The target is adenylate cyclase from Enterococcus.

Target sequence: MSEQLEIEWKTALTKEEYTRLLTKLNITEFFIQTNSYFDTPTFTLQSKKCGLRIRLLDTYAELTLKSPQPVGKLETTDQLTLAEAKELLQLGRIPNEGAVAQALETLGIHPAEVVKFAELTTKRAELPINEGLLAIDESWAHNLHDYELELEVDEAHADQAHFLNLLNNWNLTFHPTKNKIQRAKEAADSTK

Starting minibinder: MARQRERPSPFAEDPDSAAARLGRALLYQALRGQYGGPVDLASFSPEELWLAWLEYDDRRDRR

A model of the two together, with the target as the first chain:
């Protein structure tokens, strides 16, 4: 059951813990992903349970609107060049044309009403281990700079005790934290 | 290009659907993992729940 493998545990890491863990696990390969999140100033998309973001990838970007459906969700995506996306991100805006713009209009939202409310850059390493899939993140959002470990487990390793034991074996301390997008939004709000 | 998918979502329009029930279970597990123990979804603001789901769902989009 693939949904069962999505049980996950998280902890914040100090910089020392992050650095030591990368060395211990011989981690040298990372990918970087920048997501910027958009809504109206009154958060109309959130009220409609929609999500809107631009994701910068290596050679292009994607503008994606996620909307609820009776069963599941609808994802509407416009591909953007990196140059287009970087200009939009600098302005804190989205395009006035395209599939996402049309979908927003059907929701009664003009694309010009939409502004960036958060941005998050993450440098992630992923490592399969016996307990599951480990992810080790370094993240930036405005003046926020932090580190996080995530472990996605199957049912055999789902108990928190397994996770805490793994942290202890690596000399890591459990520190609960808010989700990444929430931290990014709080960082953006604190600089305004 | 728009696509409708029968994928878990705690916010599917039919709250009694299998997709909605599984979506809420997945959101519970994400928050439980984040806070390190049992949580009550009713104790979170709608914004907190939505942002937690956005993060969870964005992580899956890499696949």
């Amino acid at each position: 059951m693939s949904e069962q493998l999505e049980i996950e545990w998280k902890t914040a890491l100090t910089k020392e813990e992050y650095t030591r863990l990368l060395t211990k696990l011989n981690i040298t390969e990372f990918f970087i992903q920048t997501n910027s999140y958009f809504d109206t100033p009154t958060f109309t998309l959130q009220s409609k349970k929609c999500g809107l973001r631009i994701r910068l990838l290596d050679t292009y970007a994607e503008l994606t609107l996620k909307s609820p459906q009776p069963v599941g969700k609808l994802e509407t995506t416009d591909q953007l060049t990196l140059a287009e996306a970087k200009e939009l991100l600098q302005l804190g805006r989205i395009p006035n044309e395209g599939a996402v713009a049309q979908a927003l209009e059907t929701l009664g939202i003009h694309p010009a009403e939409v502004v960036k409310f958060a941005e998050l850059t993450t440098k992630r390493a992923e490592l399969p281990i016996n307990e599951g899939l480990l992810a080790i993140d370094e993240s930036w959002a405005h003046n926020l700079h932090d580190y996080e470990l995530e472990l996605e487990v199957d049912e055999a390793h789902a108990d928190q005790a397994h996770f805490l034991n793994l942290l202890n074996n690596w000399n890591l301390t459990f520190h609960p934290t808010k989700n990444k997008i929430q931290r990014a939004k709080e960082a953006a709000d604190s600089t305004k | 290009m728009a696509r409708q998918r029968e994928r878990p979502s705690p916010f599917a329009e039919d709250p009694d659907s299998a997709a909605a029930r599984l979506g809420r279970a997945l959101l519970y597990q994400a928050l439980r993992g984040q806070y390190g123990g049992p949580v009550d979804l009713a104790s979170f603001s709608p914004e907190e729940l939505w942002l937690a789901w956005l993060e969870y769902d964005d992580r899956r989009d890499r696949r």

The structures here are computed rather than measured, so read every effect on binding as a prediction.

Step 1 swaps binder alanine 52 to aspartate in the second helix, where the alanine just grazes target Asn179. The variant scores level with the parent, which is kept. Asp52 hydrogen bonds to that asparagine, but binder Gln34 stops resting against it, so gain and loss may cancel.

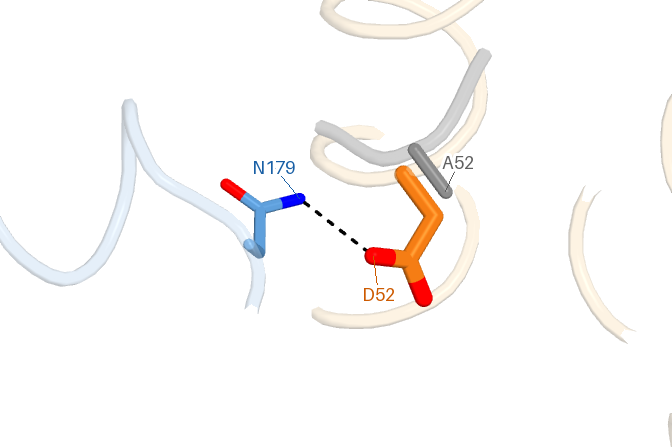
Alanine 52 to aspartate beside target Asn179, with the old side chain gray, the new one orange and target residues blue. These views use one predicted model apiece and draw its polar contacts as dashes; a bond that most other predictions lack is treated as absent in the text.

Step 2 changes arginine 3 to phenylalanine in the binder's strand, where the arginine's backbone pairs with target Glu75. Predicted binding is essentially unchanged, and the parent stays. Phe3 pairs with target Thr77 instead, and since either residue can make backbone bonds, the side chain may matter little here.

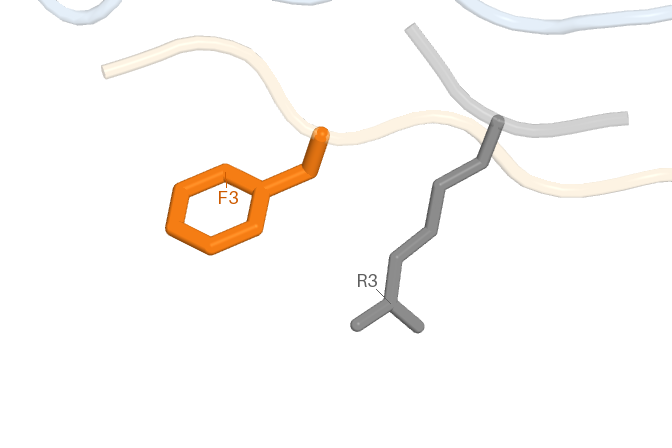
Arginine 3 to phenylalanine, with the old binder laid onto the new pose and no target residue near enough to draw.

Step 3 takes arginine 32 to alanine in the first helix, where the arginine lies against target Trp9. The score is about the same, and the swap is left behind. Ala32 hardly reaches the tryptophan, suggesting that this packing contributes little.

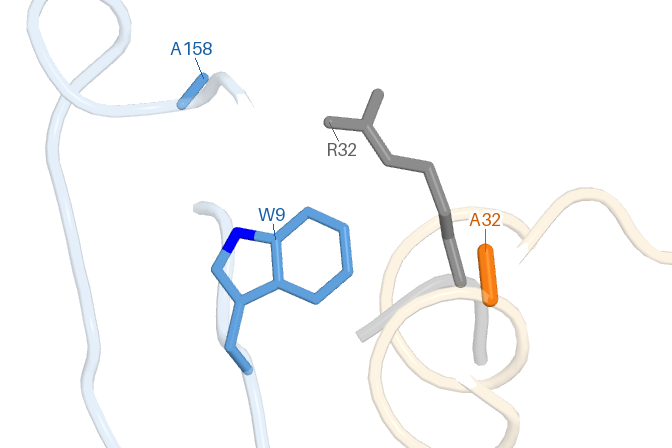
Arginine 32 to alanine, with target Trp9 and Ala158.

Step 4 swaps leucine 51 to isoleucine at a second-helix position touching target Gln182. The result is a poorer predicted binder and is dropped. Ile51 touches both Ile181 and Gln182 of the target, so the contacts don't explain the loss, though a beta-branched residue may suit the helix less well.

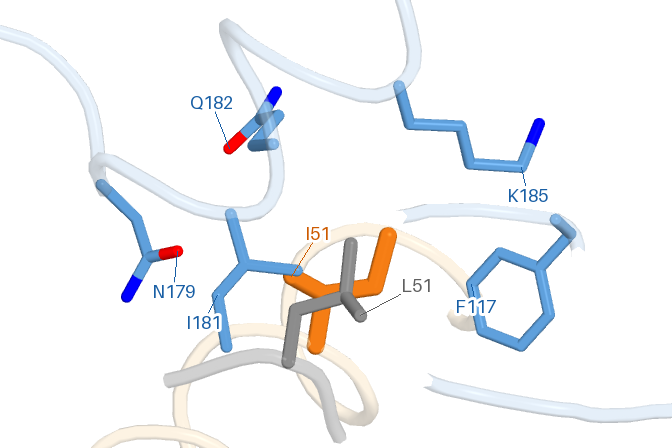
Leucine 51 to isoleucine among target Phe117, Asn179, Ile181, Gln182 and Lys185.

Step 5 changes glutamine 34 to phenylalanine. This first-helix glutamine lies along target Thr177, Lys178 and Asn179 and hydrogen bonds to the threonine's backbone. The swap is predicted to impair binding, so glutamine stays. Phe34 leans on target Lys10 and Asn179, but its ring cannot supply that hydrogen bond, which is the likely cost.

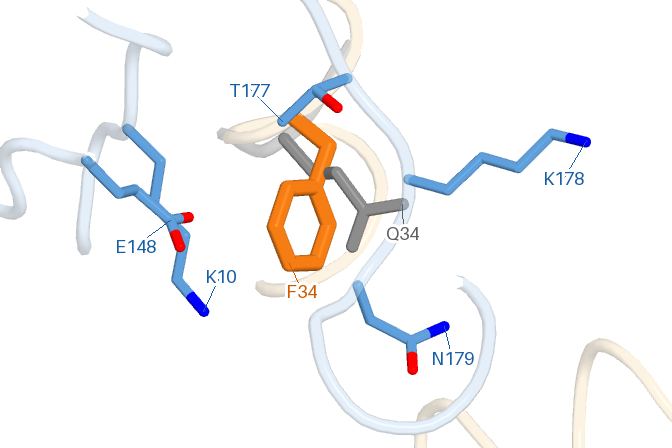
Glutamine 34 to phenylalanine near target Lys10, Thr177, Lys178 and Asn179.

Step 6 swaps tyrosine 35 to asparagine at the end of the first helix, where the ring brushes target Phe174, Pro176 and Lys178. The variant scores far below the parent and is discarded. It cannot be placed reliably on the target, so its contacts are unknown. Perhaps the bulky ring supports the binder's own shape.

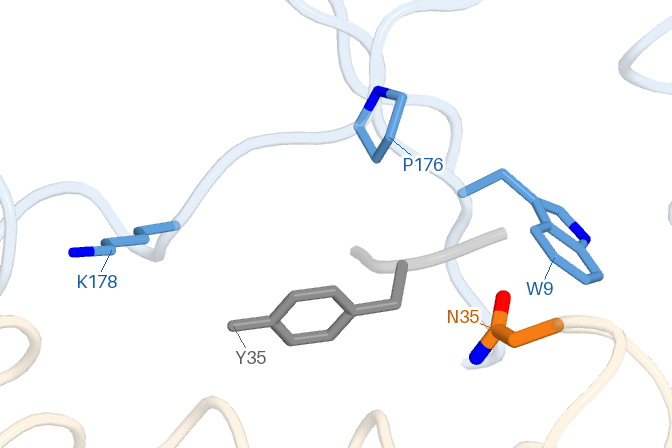
Tyrosine 35 to asparagine, laid onto the parent's pose, with target Trp9, Pro176 and Lys178.

Step 7 combines methionine 1 to serine, tryptophan 50 to glutamine and aspartate 58 to glutamate. The terminal Met1 pairs with the backbone of target Thr77. In the second helix, Trp50 covers target Gln46, Lys49 and Cys50, while Asp58 hydrogen bonds to target Tyr37 and forms salt bridges with target Arg53 and Lys66. This is a far poorer predicted binder, and the parent stands. No trustworthy pose emerges. Losing the large ring or lengthening a well-placed acid could be responsible, but the swaps aren't tested separately.

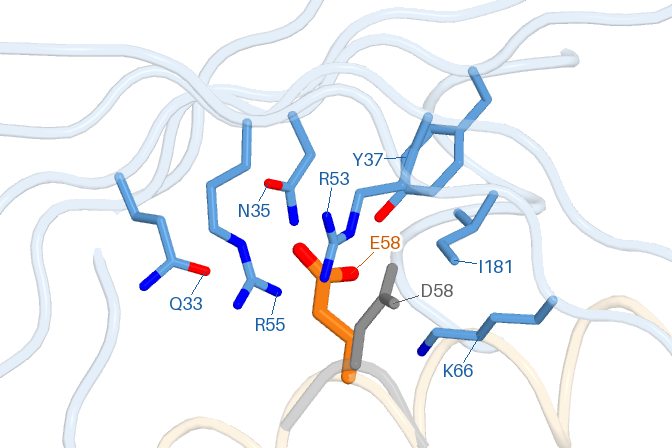
Aspartate 58 to glutamate, laid onto the parent's pose, near target Tyr37, Arg53, Arg55 and Lys66.

Step 8 brings serine 17 to arginine in a loop, plus leucine 26 to methionine and arginine 32 to methionine in the first helix. The old residues respectively skim target Pro70, skim target Glu6 and rest on target Trp9. The score hardly moves, and none is kept. Met26 now packs against target Leu5 while the other two retain their partners, so the added packing seems to buy little.

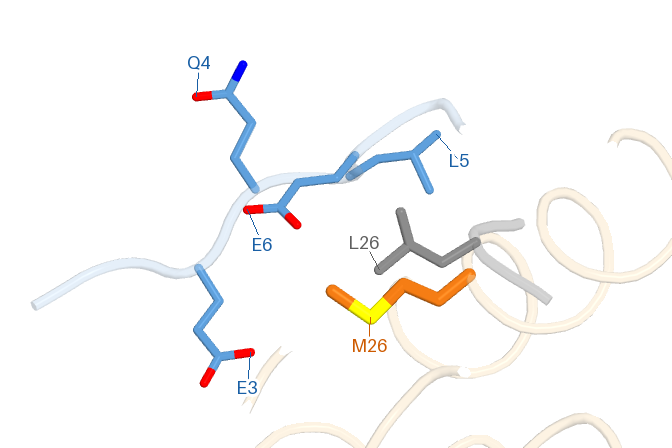
Leucine 26 to methionine beside target Glu3, Gln4, Leu5 and Glu6.

Step 9 swaps glycine 36 to threonine just after the first helix, where the glycine backbone hydrogen bonds to target Gln160. The variant is far inferior by the score, so glycine remains. Its placement on the target is uncertain. Plausibly this turn needs backbone angles or tight spacing that threonine cannot manage.

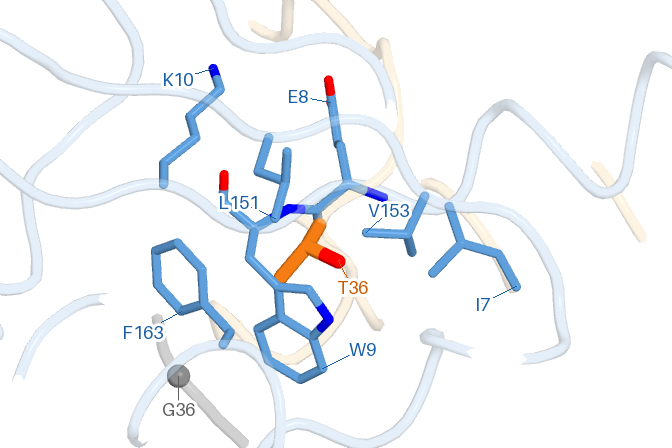
Glycine 36 to threonine, laid onto the parent's pose, near target Trp9, Lys10, Leu151, Val153 and Phe163.

Step 10 changes arginine 5 to aspartate in the strand, where the arginine's backbone pairs with target Lys73. The variant scores above the parent and replaces it. Asp5 keeps the pairing and adds packing and a salt bridge with that lysine. In this alignment, the attraction probably outweighs repulsion from nearby target Glu75.

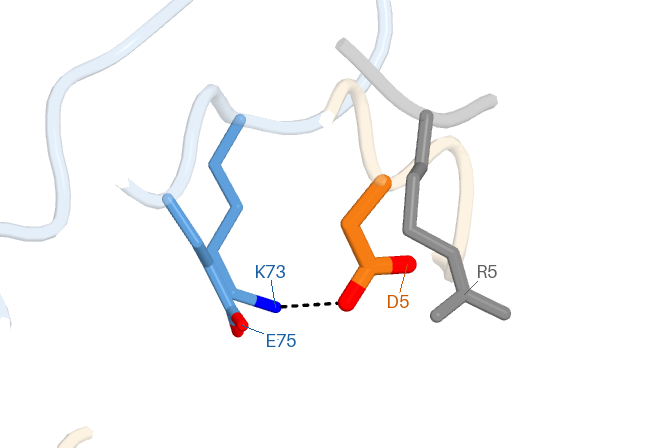
Arginine 5 to aspartate, with target Lys73 and Glu75.

Step 11 combines tyrosine 35 to phenylalanine with two second-helix swaps, leucine 54 to valine and tyrosine 56 to histidine. Binder Tyr35 skims the loop around target Pro176, Leu54 sits against target Tyr37 and Ile181, and Tyr56 hydrogen bonds to target Glu6. The variant roughly ties with the parent and isn't adopted. Phe35 still brushes the loop, Val54 keeps both partners, and His56 bonds to target Glu8. Set beside the asparagine result, this suggests that position 35 needs its ring more than its hydroxyl.

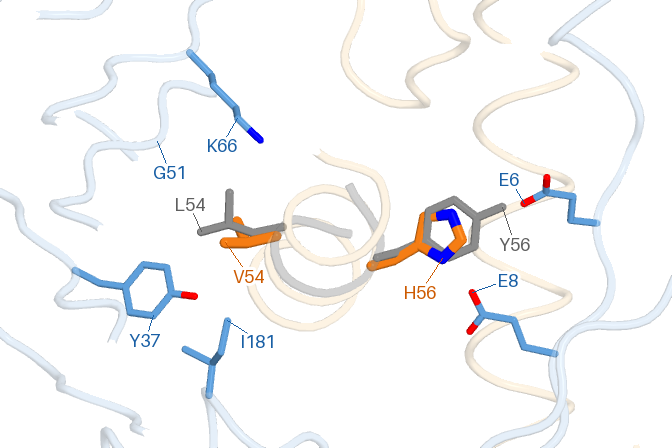
Leucine 54 to valine and tyrosine 56 to histidine near target Glu6, Glu8, Tyr37 and Ile181.

Step 12 swaps binder glutamate 6 to leucine in the strand, with proline 8 to alanine and glutamate 13 to leucine in the following loop. The first glutamate grazes target Val71 and Gly72, the proline has no consistent partner, and the second glutamate lies along target Pro68, Gln69 and Pro70. Together the swaps are predicted to improve binding, and all three carry forward.

Both leucines keep the old contacts, the Ala8 backbone hydrogen bonds to target Glu3, and binder Leu22 gains packing against target Glu3 and Leu5. Removing proline frees a backbone NH, and leucine may suit the target's proline-containing loop better than a charge does, but no single swap can take the credit.

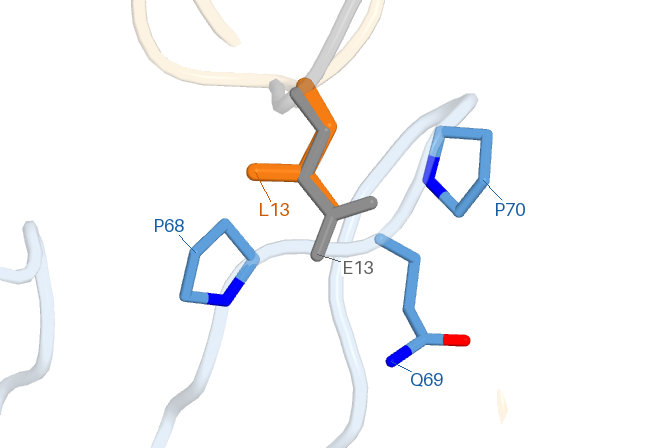
Glutamate 13 to leucine beside target Pro68, Gln69 and Pro70.

Step 13 takes glutamine 29 to phenylalanine, where the first helix meets target Leu5 and Ile7. Predicted binding holds steady, and the parent is retained. Phe29 touches the same pair, so a more hydrophobic side chain apparently adds little.

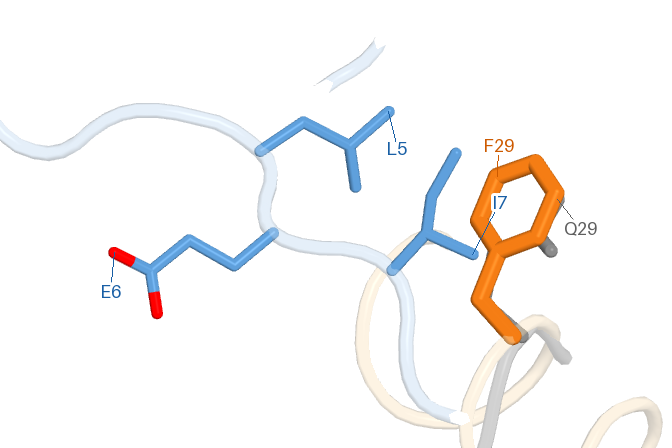
Glutamine 29 to phenylalanine, with target Leu5, Glu6 and Ile7.

Step 14 swaps aspartate 5 to arginine, restoring the starting residue. The aspartate has a backbone bond and a salt bridge to target Lys73 and sits close to target Glu75. The variant is superior by the score and becomes the parent.

The strand slides by two residues. Arg5 now makes both a backbone bond and a salt bridge with target Glu75, while binder Arg3 pairs with target Thr77 and forms a salt bridge with target Glu62. This need not contradict step 10: the preferred charge probably depends on which target residue position 5 faces, and the step 12 swaps may have made the new alignment more favorable.

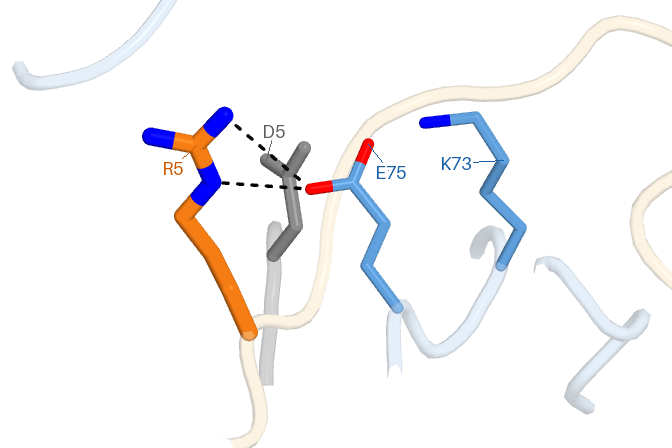
Aspartate 5 to arginine, with target Lys73 and Glu75.

Step 15 changes alanine 19 to valine in the first helix, where the alanine rests on target Val71. The variant scores below the parent and is set aside. Val19 also reaches target Gly72, but binder Ser17 loses its packing against target Val71, so the extra bulk may crowd this loop.

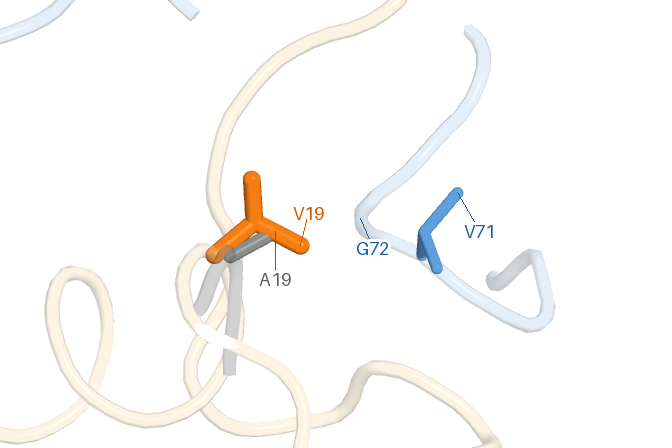
Alanine 19 to valine beside target Val71 and Gly72.

Step 16 swaps alanine 25 to glycine in the middle of the first helix, where there is only slight contact with target Leu5. It is predicted to impair binding severely, and alanine stays. There is no dependable pose to inspect, but glycine's flexibility could well destabilize the helix.

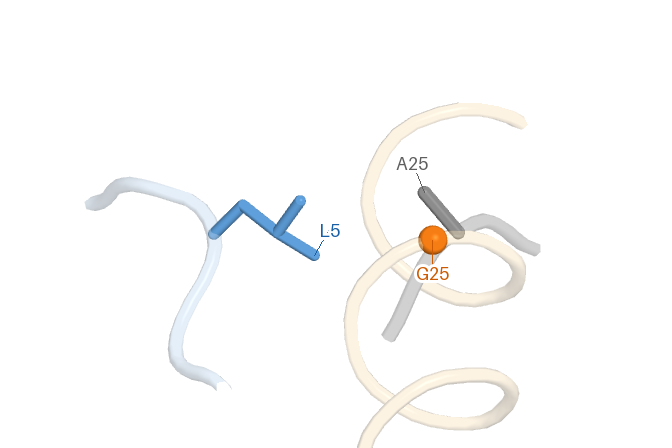
Alanine 25 to glycine, laid onto the parent's pose, with target Leu5.

Step 17 changes phenylalanine 11 to leucine, a loop position lying against target Lys49. The variant is a much poorer predicted binder and is dropped. Leu11 still touches the lysine, but binder Trp50 shifts off it, and binder Leu22 loses target Gln4 and Leu5. The ring may organize the surrounding packing, though these changes don't fully explain so large a loss.

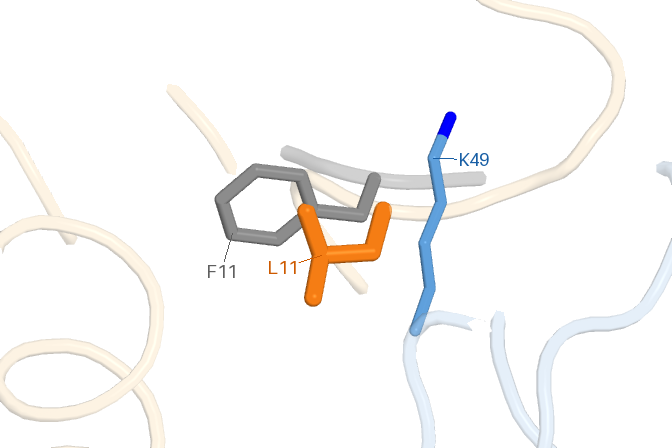
Phenylalanine 11 to leucine beside target Lys49.

The best design overall comes from step 14 and scores far above the start. It carries glutamate 6 to leucine, proline 8 to alanine and glutamate 13 to leucine, with position 5 back at arginine.

Final sequence: MARQRLRASPFALDPDSAAARLGRALLYQALRGQYGGPVDLASFSPEELWLAWLEYDDRRDRR

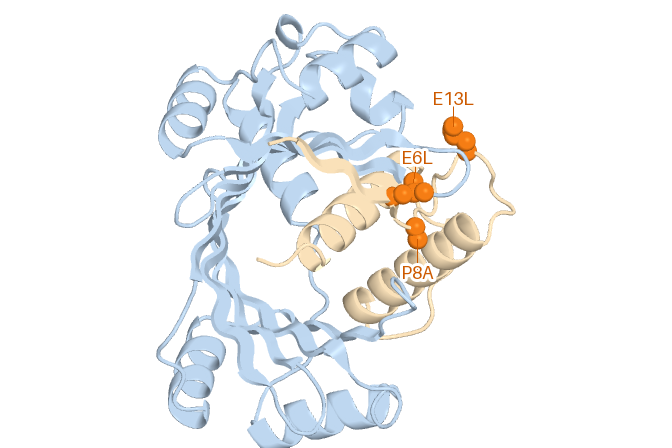
The whole final complex, with the target pale blue, the binder pale orange and side chains that differ from the start as orange spheres.

Against this target, the predictions favor a binder strand paired along target Lys73, Glu75 and Thr77, with charges matched to its alignment. In the best design, that means binder Arg3 and Arg5 facing target Glu62 and Glu75. They also favor binder Leu6, Ala8 and Leu13 as a set, aromatic rings at binder positions 11 and 35, a hydrogen-bonding glutamine at 34 and glycine at 36.

The modelled second helix carries much of the remaining interface. Its Trp50, Leu51 and Leu54 supply packing, while its Glu55, Asp57, Asp58 and Asp61 meet the positive charges of target Lys10, Arg53, Lys66 and Lys73, although none of these acids is tested alone.

On the binder, the predictions argue against valine at 19, glycine at 25, isoleucine at 51 and the combined replacement of Met1, Trp50 and Asp58. Positions 29, 32 and 52 tolerate the swaps tried. Light contact alone doesn't make a residue safe to change, as binder Ala25 and Tyr35 show.